Recognition of a DUF1292 protein by an antibody Fv

The starting design was an antibody Fv set against the strands and acidic loops of a DUF1292 domain-containing protein from Bacillaceae.

Target sequence: MSKPLELDGAKVLVFTKNDTTKLLMVFEEEEGSPREVPITALAIAEYDNDDRFYLFLCDKDWEVQADYLFDSVEESMHFAAKEFGIFEKEWSV

Starting design: VH: QVQLQESGPGLVAPSQSLSITCTVSGFSLKFAEVNWVRQPPGKGLEWLGMIDGLDTKGYNSALKSRLSISKDNSKSQVFLKMNSLHTDDTARYYCARLIHRAMAYWGQGTTLTVSS VL: DIVLTQSPASLSASVGETVTITCRASGNIGNLLAWYQQKQGKSPQLLVYSASNLADGVPSRFSGSGSGTQYSLKINSLQPEDFGSYYCQHTLNTPYTFGGGTKLEIK

All structures were computed rather than measured, as was each verdict on whether a mutation strengthened, weakened or maintained binding. Numbering is sequential along each chain. Antibody residues are marked heavy or light, and unmarked residues belong to the target.

Heavy F31 and heavy L54 covered a hydrophobic patch formed by M25, Y68, F70, F79 and F84. In CDR-H3, heavy H100 hydrogen-bonded to D8 and heavy R101 formed a salt bridge with D67. The light chain lay along the loop from Y47 to R52.

Round 1 combined heavy I99K in CDR-H3 with light L92F in CDR-L3. The isoleucine had rested on Q65, and the leucine on D50 with a backbone hydrogen bond to R52. The pair was predicted to stabilize the complex and became the working design. The lysine added a salt bridge to E63, which heavy H100 now also reached, and the phenylalanine extended its packing to R52. Either charge complementarity or the broader ring may have helped.

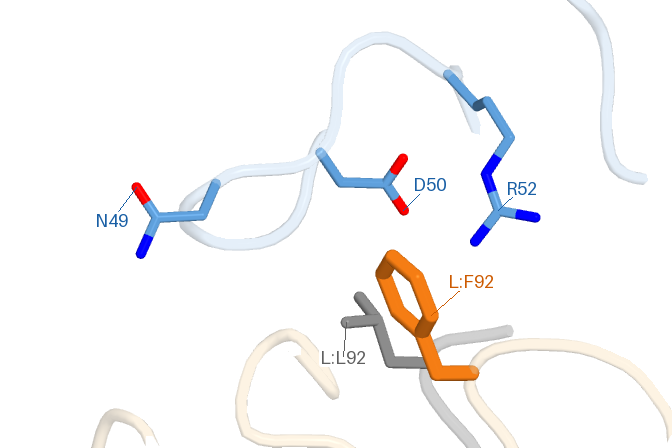
Light L92F beside N49, D50 and R52, with the old side chain gray, the new one orange and target residues blue. The close-ups each come from a single predicted structure, whose polar contacts are dashed; the description keeps to bonds found in a majority of the models.

Round 2 introduced heavy G26R/G53A/L54I/Y105F. The glycines had grazed target F27 and Y68 respectively, the leucine had lain against Y68 and F79, and the tyrosine had no lasting contact. The variant was predicted to bind worse and was dropped. The arginine paired with E29 but approached R35, and heavy K99 lost its salt bridge. Repulsion or altered packing around Y68 may have outweighed the new ion pair.

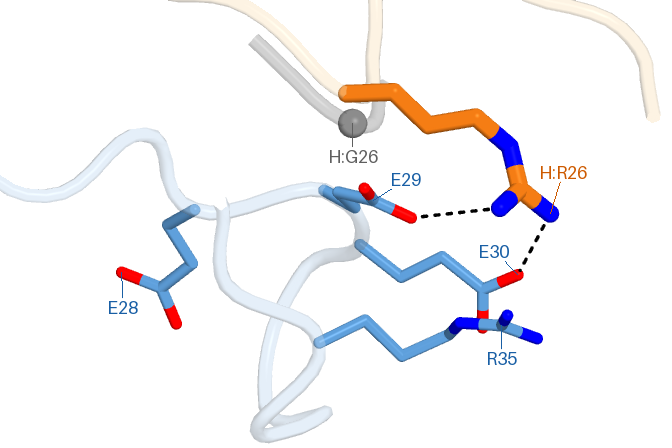
Heavy G26R with E28, E29, E30 and R35.

Round 3 made heavy F31Y/H100F/R101K and light S50L. The phenylalanine had occupied the hydrophobic patch, the histidine and serine had hydrogen-bonded to D8, and the arginine had engaged Y54 and D67. The set was expected to reduce affinity sharply and was discarded. No reliable pose emerged, though nonpolar replacements could not have reproduced side-chain hydrogen bonds to D8.

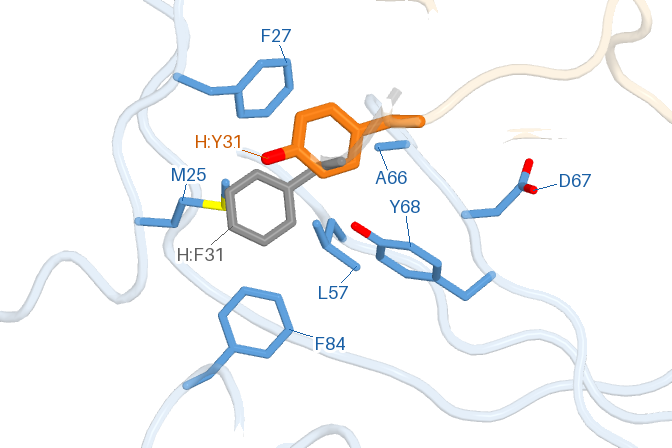
Heavy F31Y among target M25, F27, L57, Y68 and F84.

In round 4, heavy L98Y and light T91D replaced residues that only brushed the target, the former at Q65 and D67, the latter at Y54. They were predicted to destabilize the complex greatly and were not kept. The Fv could not be placed with confidence; added bulk or a carboxylate near an acidic surface may have been responsible.

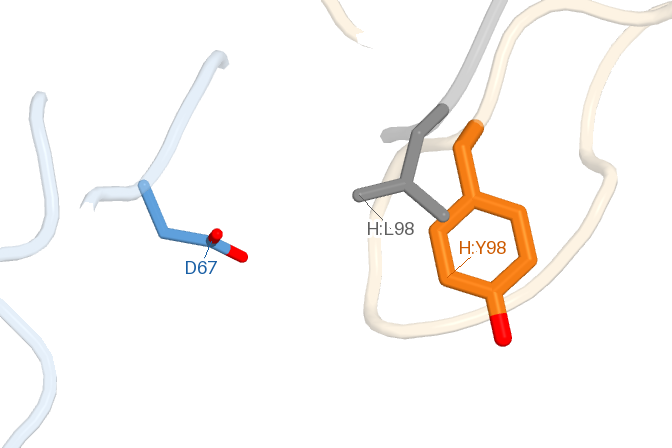
Heavy L98Y beside D67.

Round 5 joined heavy R97F/L98F to light Y49R/N93S. The arginine had bonded to the Q65 backbone and the framework tyrosine had leaned on D8, while the leucine and asparagine made glancing contacts. Binding was predicted to be far worse, so the working design stood. With the geometry uncertain, contacts offered no explanation, although an aromatic at heavy position 98 was again involved.

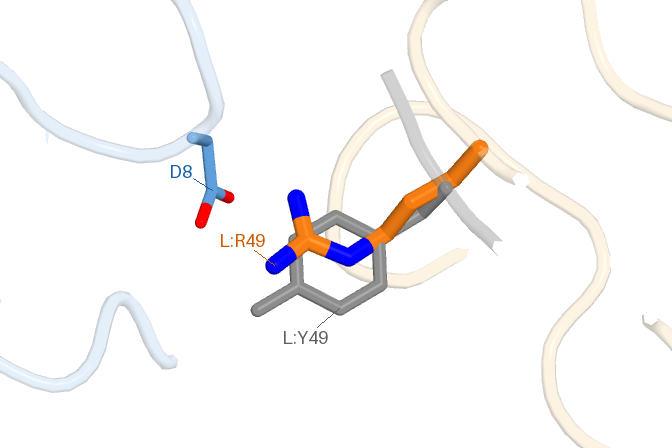
Light Y49R beside D8.

Round 6 tested heavy F31R, in the hydrophobic patch, and light F92Y, against D50 and R52. The pair was expected to reduce affinity and was set aside. The tyrosine preserved its predecessor's contacts, but the arginine turned toward E36, abandoning target F27, L57, Y68 and F84, and heavy K99 lost its salt bridge. An ion pair with E36 probably could not repay the lost nonpolar burial.

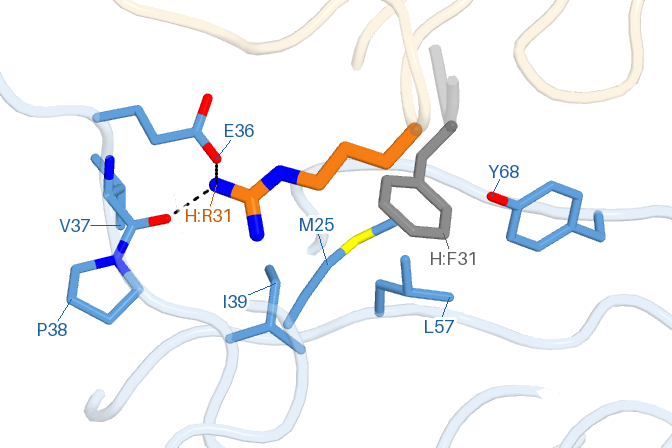
Heavy F31R with M25, E36, V37, I39 and Y68.

Round 7 brought heavy S28I/R97Y/K99Y and light F92N. The original heavy residues had touched target F27, Q65 and E63, and the light phenylalanine D50 and R52. The variant was predicted to bind much worse and was rejected. It had no dependable pose, but removing positive charges facing an acidic target was a plausible cost.

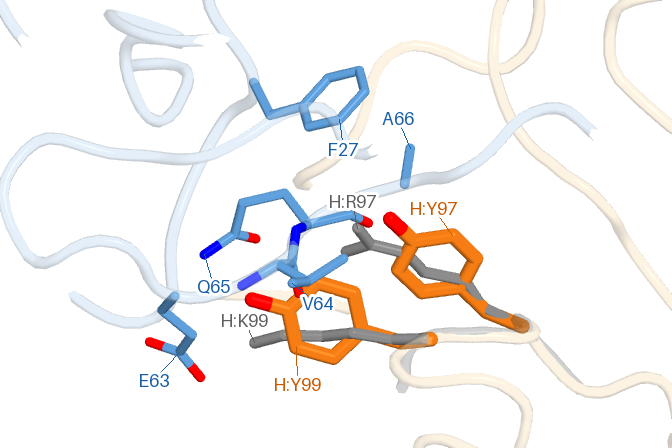
Heavy R97Y/K99Y laid onto the working design's pose, with target F27, E63, V64, Q65 and A66.

Round 8 altered CDR-H1 with heavy S28K/F31V, where the serine had met target F27 and the phenylalanine had spanned the hydrophobic patch. Predicted affinity was about unchanged, and neither mutation was retained. The valine held M25, F27 and L57 but lost Y68 and F84, while the lysine formed a salt bridge with E36. Gain and loss may have cancelled.

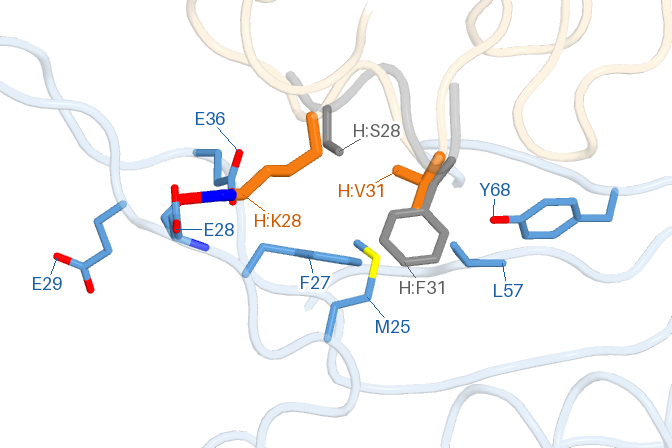
Heavy S28K/F31V with target M25, F27, E28, E36 and L57.

Round 9 put lysines at the hydrophobic patch and at a hydrogen bond to the D8 backbone, through heavy F31K and light S50K. This was predicted to destabilize the complex severely and was abandoned. No trustworthy structure resulted, but as in round 6, a charge seemed ill suited to the patch.

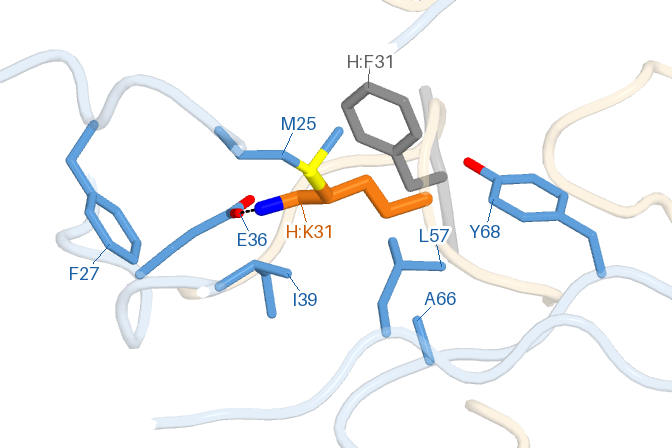
Heavy F31K among target M25, F27, E36, L57 and Y68.

Round 10 paired heavy K99Y with light G30K. The original lysine had engaged E63 and Q65, and the glycine had skimmed Y47 and D48. The pair was predicted to bind worse and was dropped. The tyrosine offered E63 a hydrogen bond in place of a salt bridge, and the new lysine touched D50 without forming one. Heavy H100 also let go of E63, and light N28 lost a bond to the N49 backbone, suggesting disturbance at both sites.

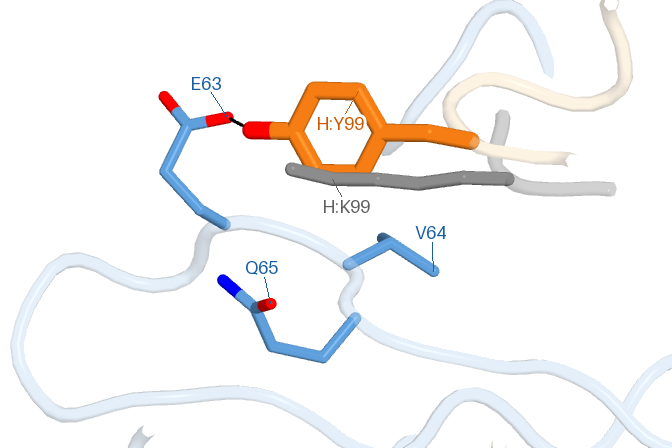
Heavy K99Y beside E63, V64 and Q65.

Round 11 comprised heavy G26R/F27Y/Y105I and light D56Y. The glycine and phenylalanine had bordered target F27, the tyrosine had no steady partner, and the aspartate had sat near the like-charged E63. Affinity was expected to stay about level, and the working design remained. The arginine paired with E28 and the repulsion disappeared, but heavy K99 and heavy H100 lost their bonds to E63, perhaps an even trade.

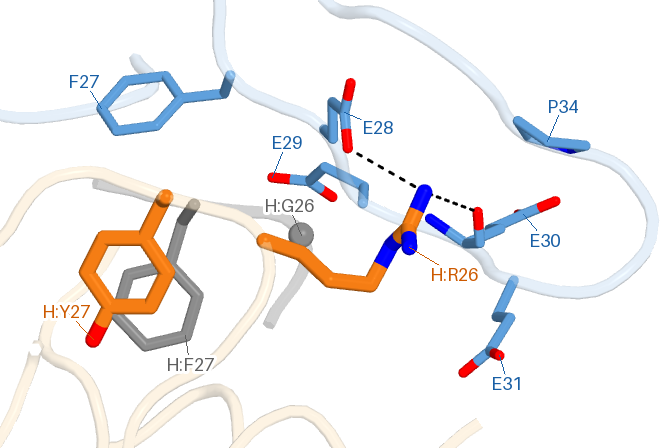
Heavy G26R/F27Y with target F27, E28, E29, E30 and E31.

Round 12 tried heavy L54W, on Y68 and F79, with light G30L, at the fringe of Y47 and D48. The mutations were expected to reduce affinity and were not kept. The tryptophan found no new partners. The leucine reached D50, but light N28, light Y49 and light F92 each lost contact with part of the target. As in round 10, replacing this glycine may have displaced its neighbours.

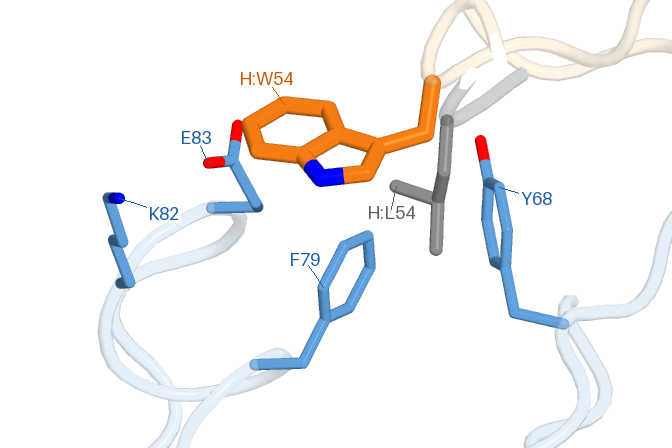
Heavy L54W with Y68, F79, K82 and E83.

Round 13 made heavy K99Y/H100R/R101H and light T91S. The heavy residues had held E63, D8 and D67, and the threonine had grazed Y54. Predicted binding was far worse, and the variant was discarded. Its pose was unresolved, but the loss suggested that CDR-H3 depended on precisely placed polar groups.

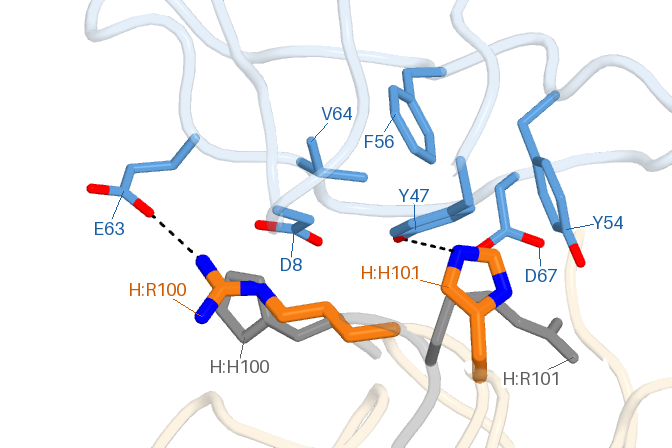
Heavy H100R/R101H with D8, Y47, Y54, E63 and D67.

Round 14 introduced heavy A32F and light N93R. The alanine had lacked a stable contact, and the asparagine had scarcely reached R52. The pair was expected to enhance affinity and entered the working design. The phenylalanine settled on target F27 and A66, and the arginine formed salt bridges with D50 and D51 despite nearby R52. Together these gains apparently outweighed losing the bonds from heavy K99 to E63 and heavy R97 to Q65.

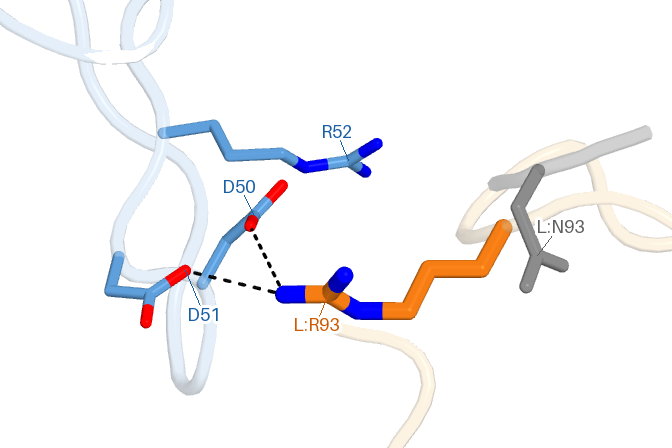
Light N93R beside D50, D51 and R52.

Round 15 tested light N28F/N53K. The first asparagine had hydrogen-bonded to D48 and N49, and the second had lain loosely by D8 and G9. The pair was predicted to destabilize the complex and was set aside. The phenylalanine packed against D48 and N49 without those hydrogen bonds, while the lysine bridged to E6. The contacts did not reveal which mutation was responsible.

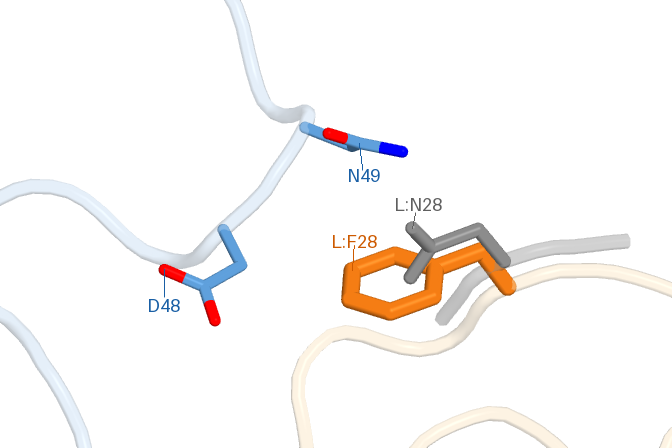
Light N28F beside D48 and N49.

Round 16 combined heavy K99M/H100K with light N28H/F92Y. The outgoing residues had hydrogen-bonded to Q65, D8, D48 and, through the backbone, R52, respectively. The set was expected to reduce affinity greatly and was rejected. No pose was convincing, as with the earlier variants replacing heavy H100, hinting that this histidine was hard to substitute.

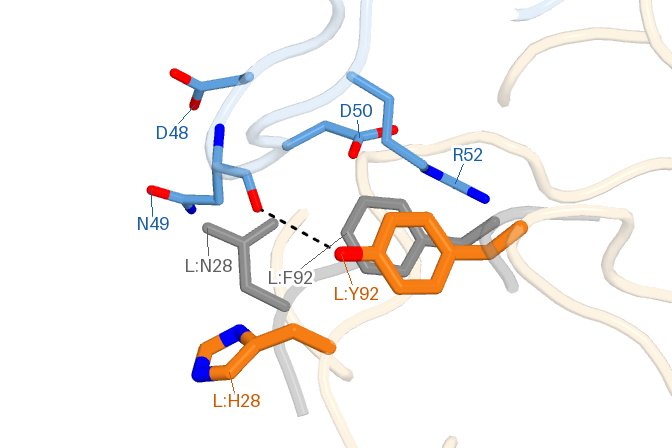
Light N28H/F92Y with D48, N49, D50 and R52.

Round 17 made heavy G26Y and light N28F/I29V/N31A. The glycine had brushed E28 and E29, light N28 had bonded to D48 and N49, and the others had no persistent contacts. The variant was predicted to bind better and was carried forward. The tyrosine lay along E29, E30 and E31, the phenylalanine met D48 and N49, and the alanine met G9 and Y47, while the new valine stayed clear. Heavy V2 gained a backbone hydrogen bond with E29. Since light N28F had also appeared in round 15, the benefit probably depended on its companions.

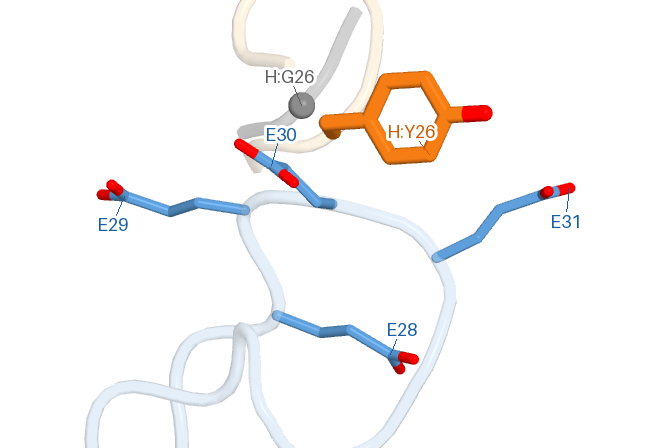
Heavy G26Y with E28, E29, E30 and E31.

This design was the best overall and was predicted to bind far better than the start. It carried heavy G26Y/A32F/I99K and light N28F/I29V/N31A/L92F/N93R.

Final design: VH: QVQLQESGPGLVAPSQSLSITCTVSYFSLKFFEVNWVRQPPGKGLEWLGMIDGLDTKGYNSALKSRLSISKDNSKSQVFLKMNSLHTDDTARYYCARLKHRAMAYWGQGTTLTVSS VL: DIVLTQSPASLSASVGETVTITCRASGFVGALLAWYQQKQGKSPQLLVYSASNLADGVPSRFSGSGSGTQYSLKINSLQPEDFGSYYCQHTFRTPYTFGGGTKLEIK

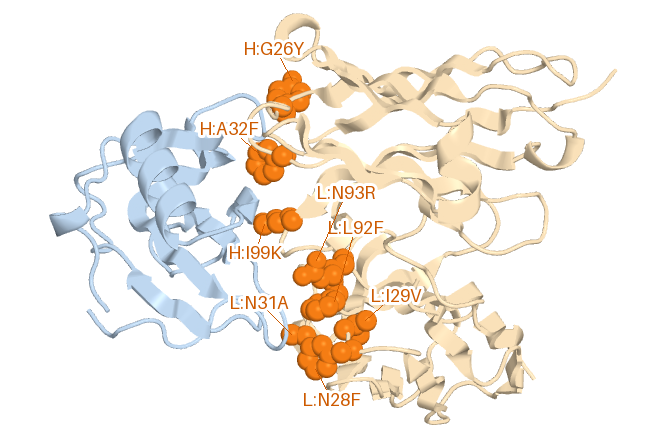
The final complex, with the target pale blue, the Fv pale orange and side chains that differ from the start as orange spheres.

The predictions favored a nonpolar core, with heavy F31, heavy F32 and heavy L54 covering target M25, F27, A66, Y68, F70 and F79. Around it they favored well-placed basic or polar groups: heavy R101 at D67, heavy H100 at D8, heavy K99 at Q65, heavy R97 at E29 and light R93 at D50 and D51. Aromatic rings at heavy 26 and light 92 appeared to suit the flanking loops, although no mutation was tested alone.

Extra salt bridges did not by themselves ensure better predicted binding. The predictions disfavored variants that put a charge at heavy 31, placed an aromatic at heavy 98, enlarged light G30 or replaced several polar CDR-H3 residues at once.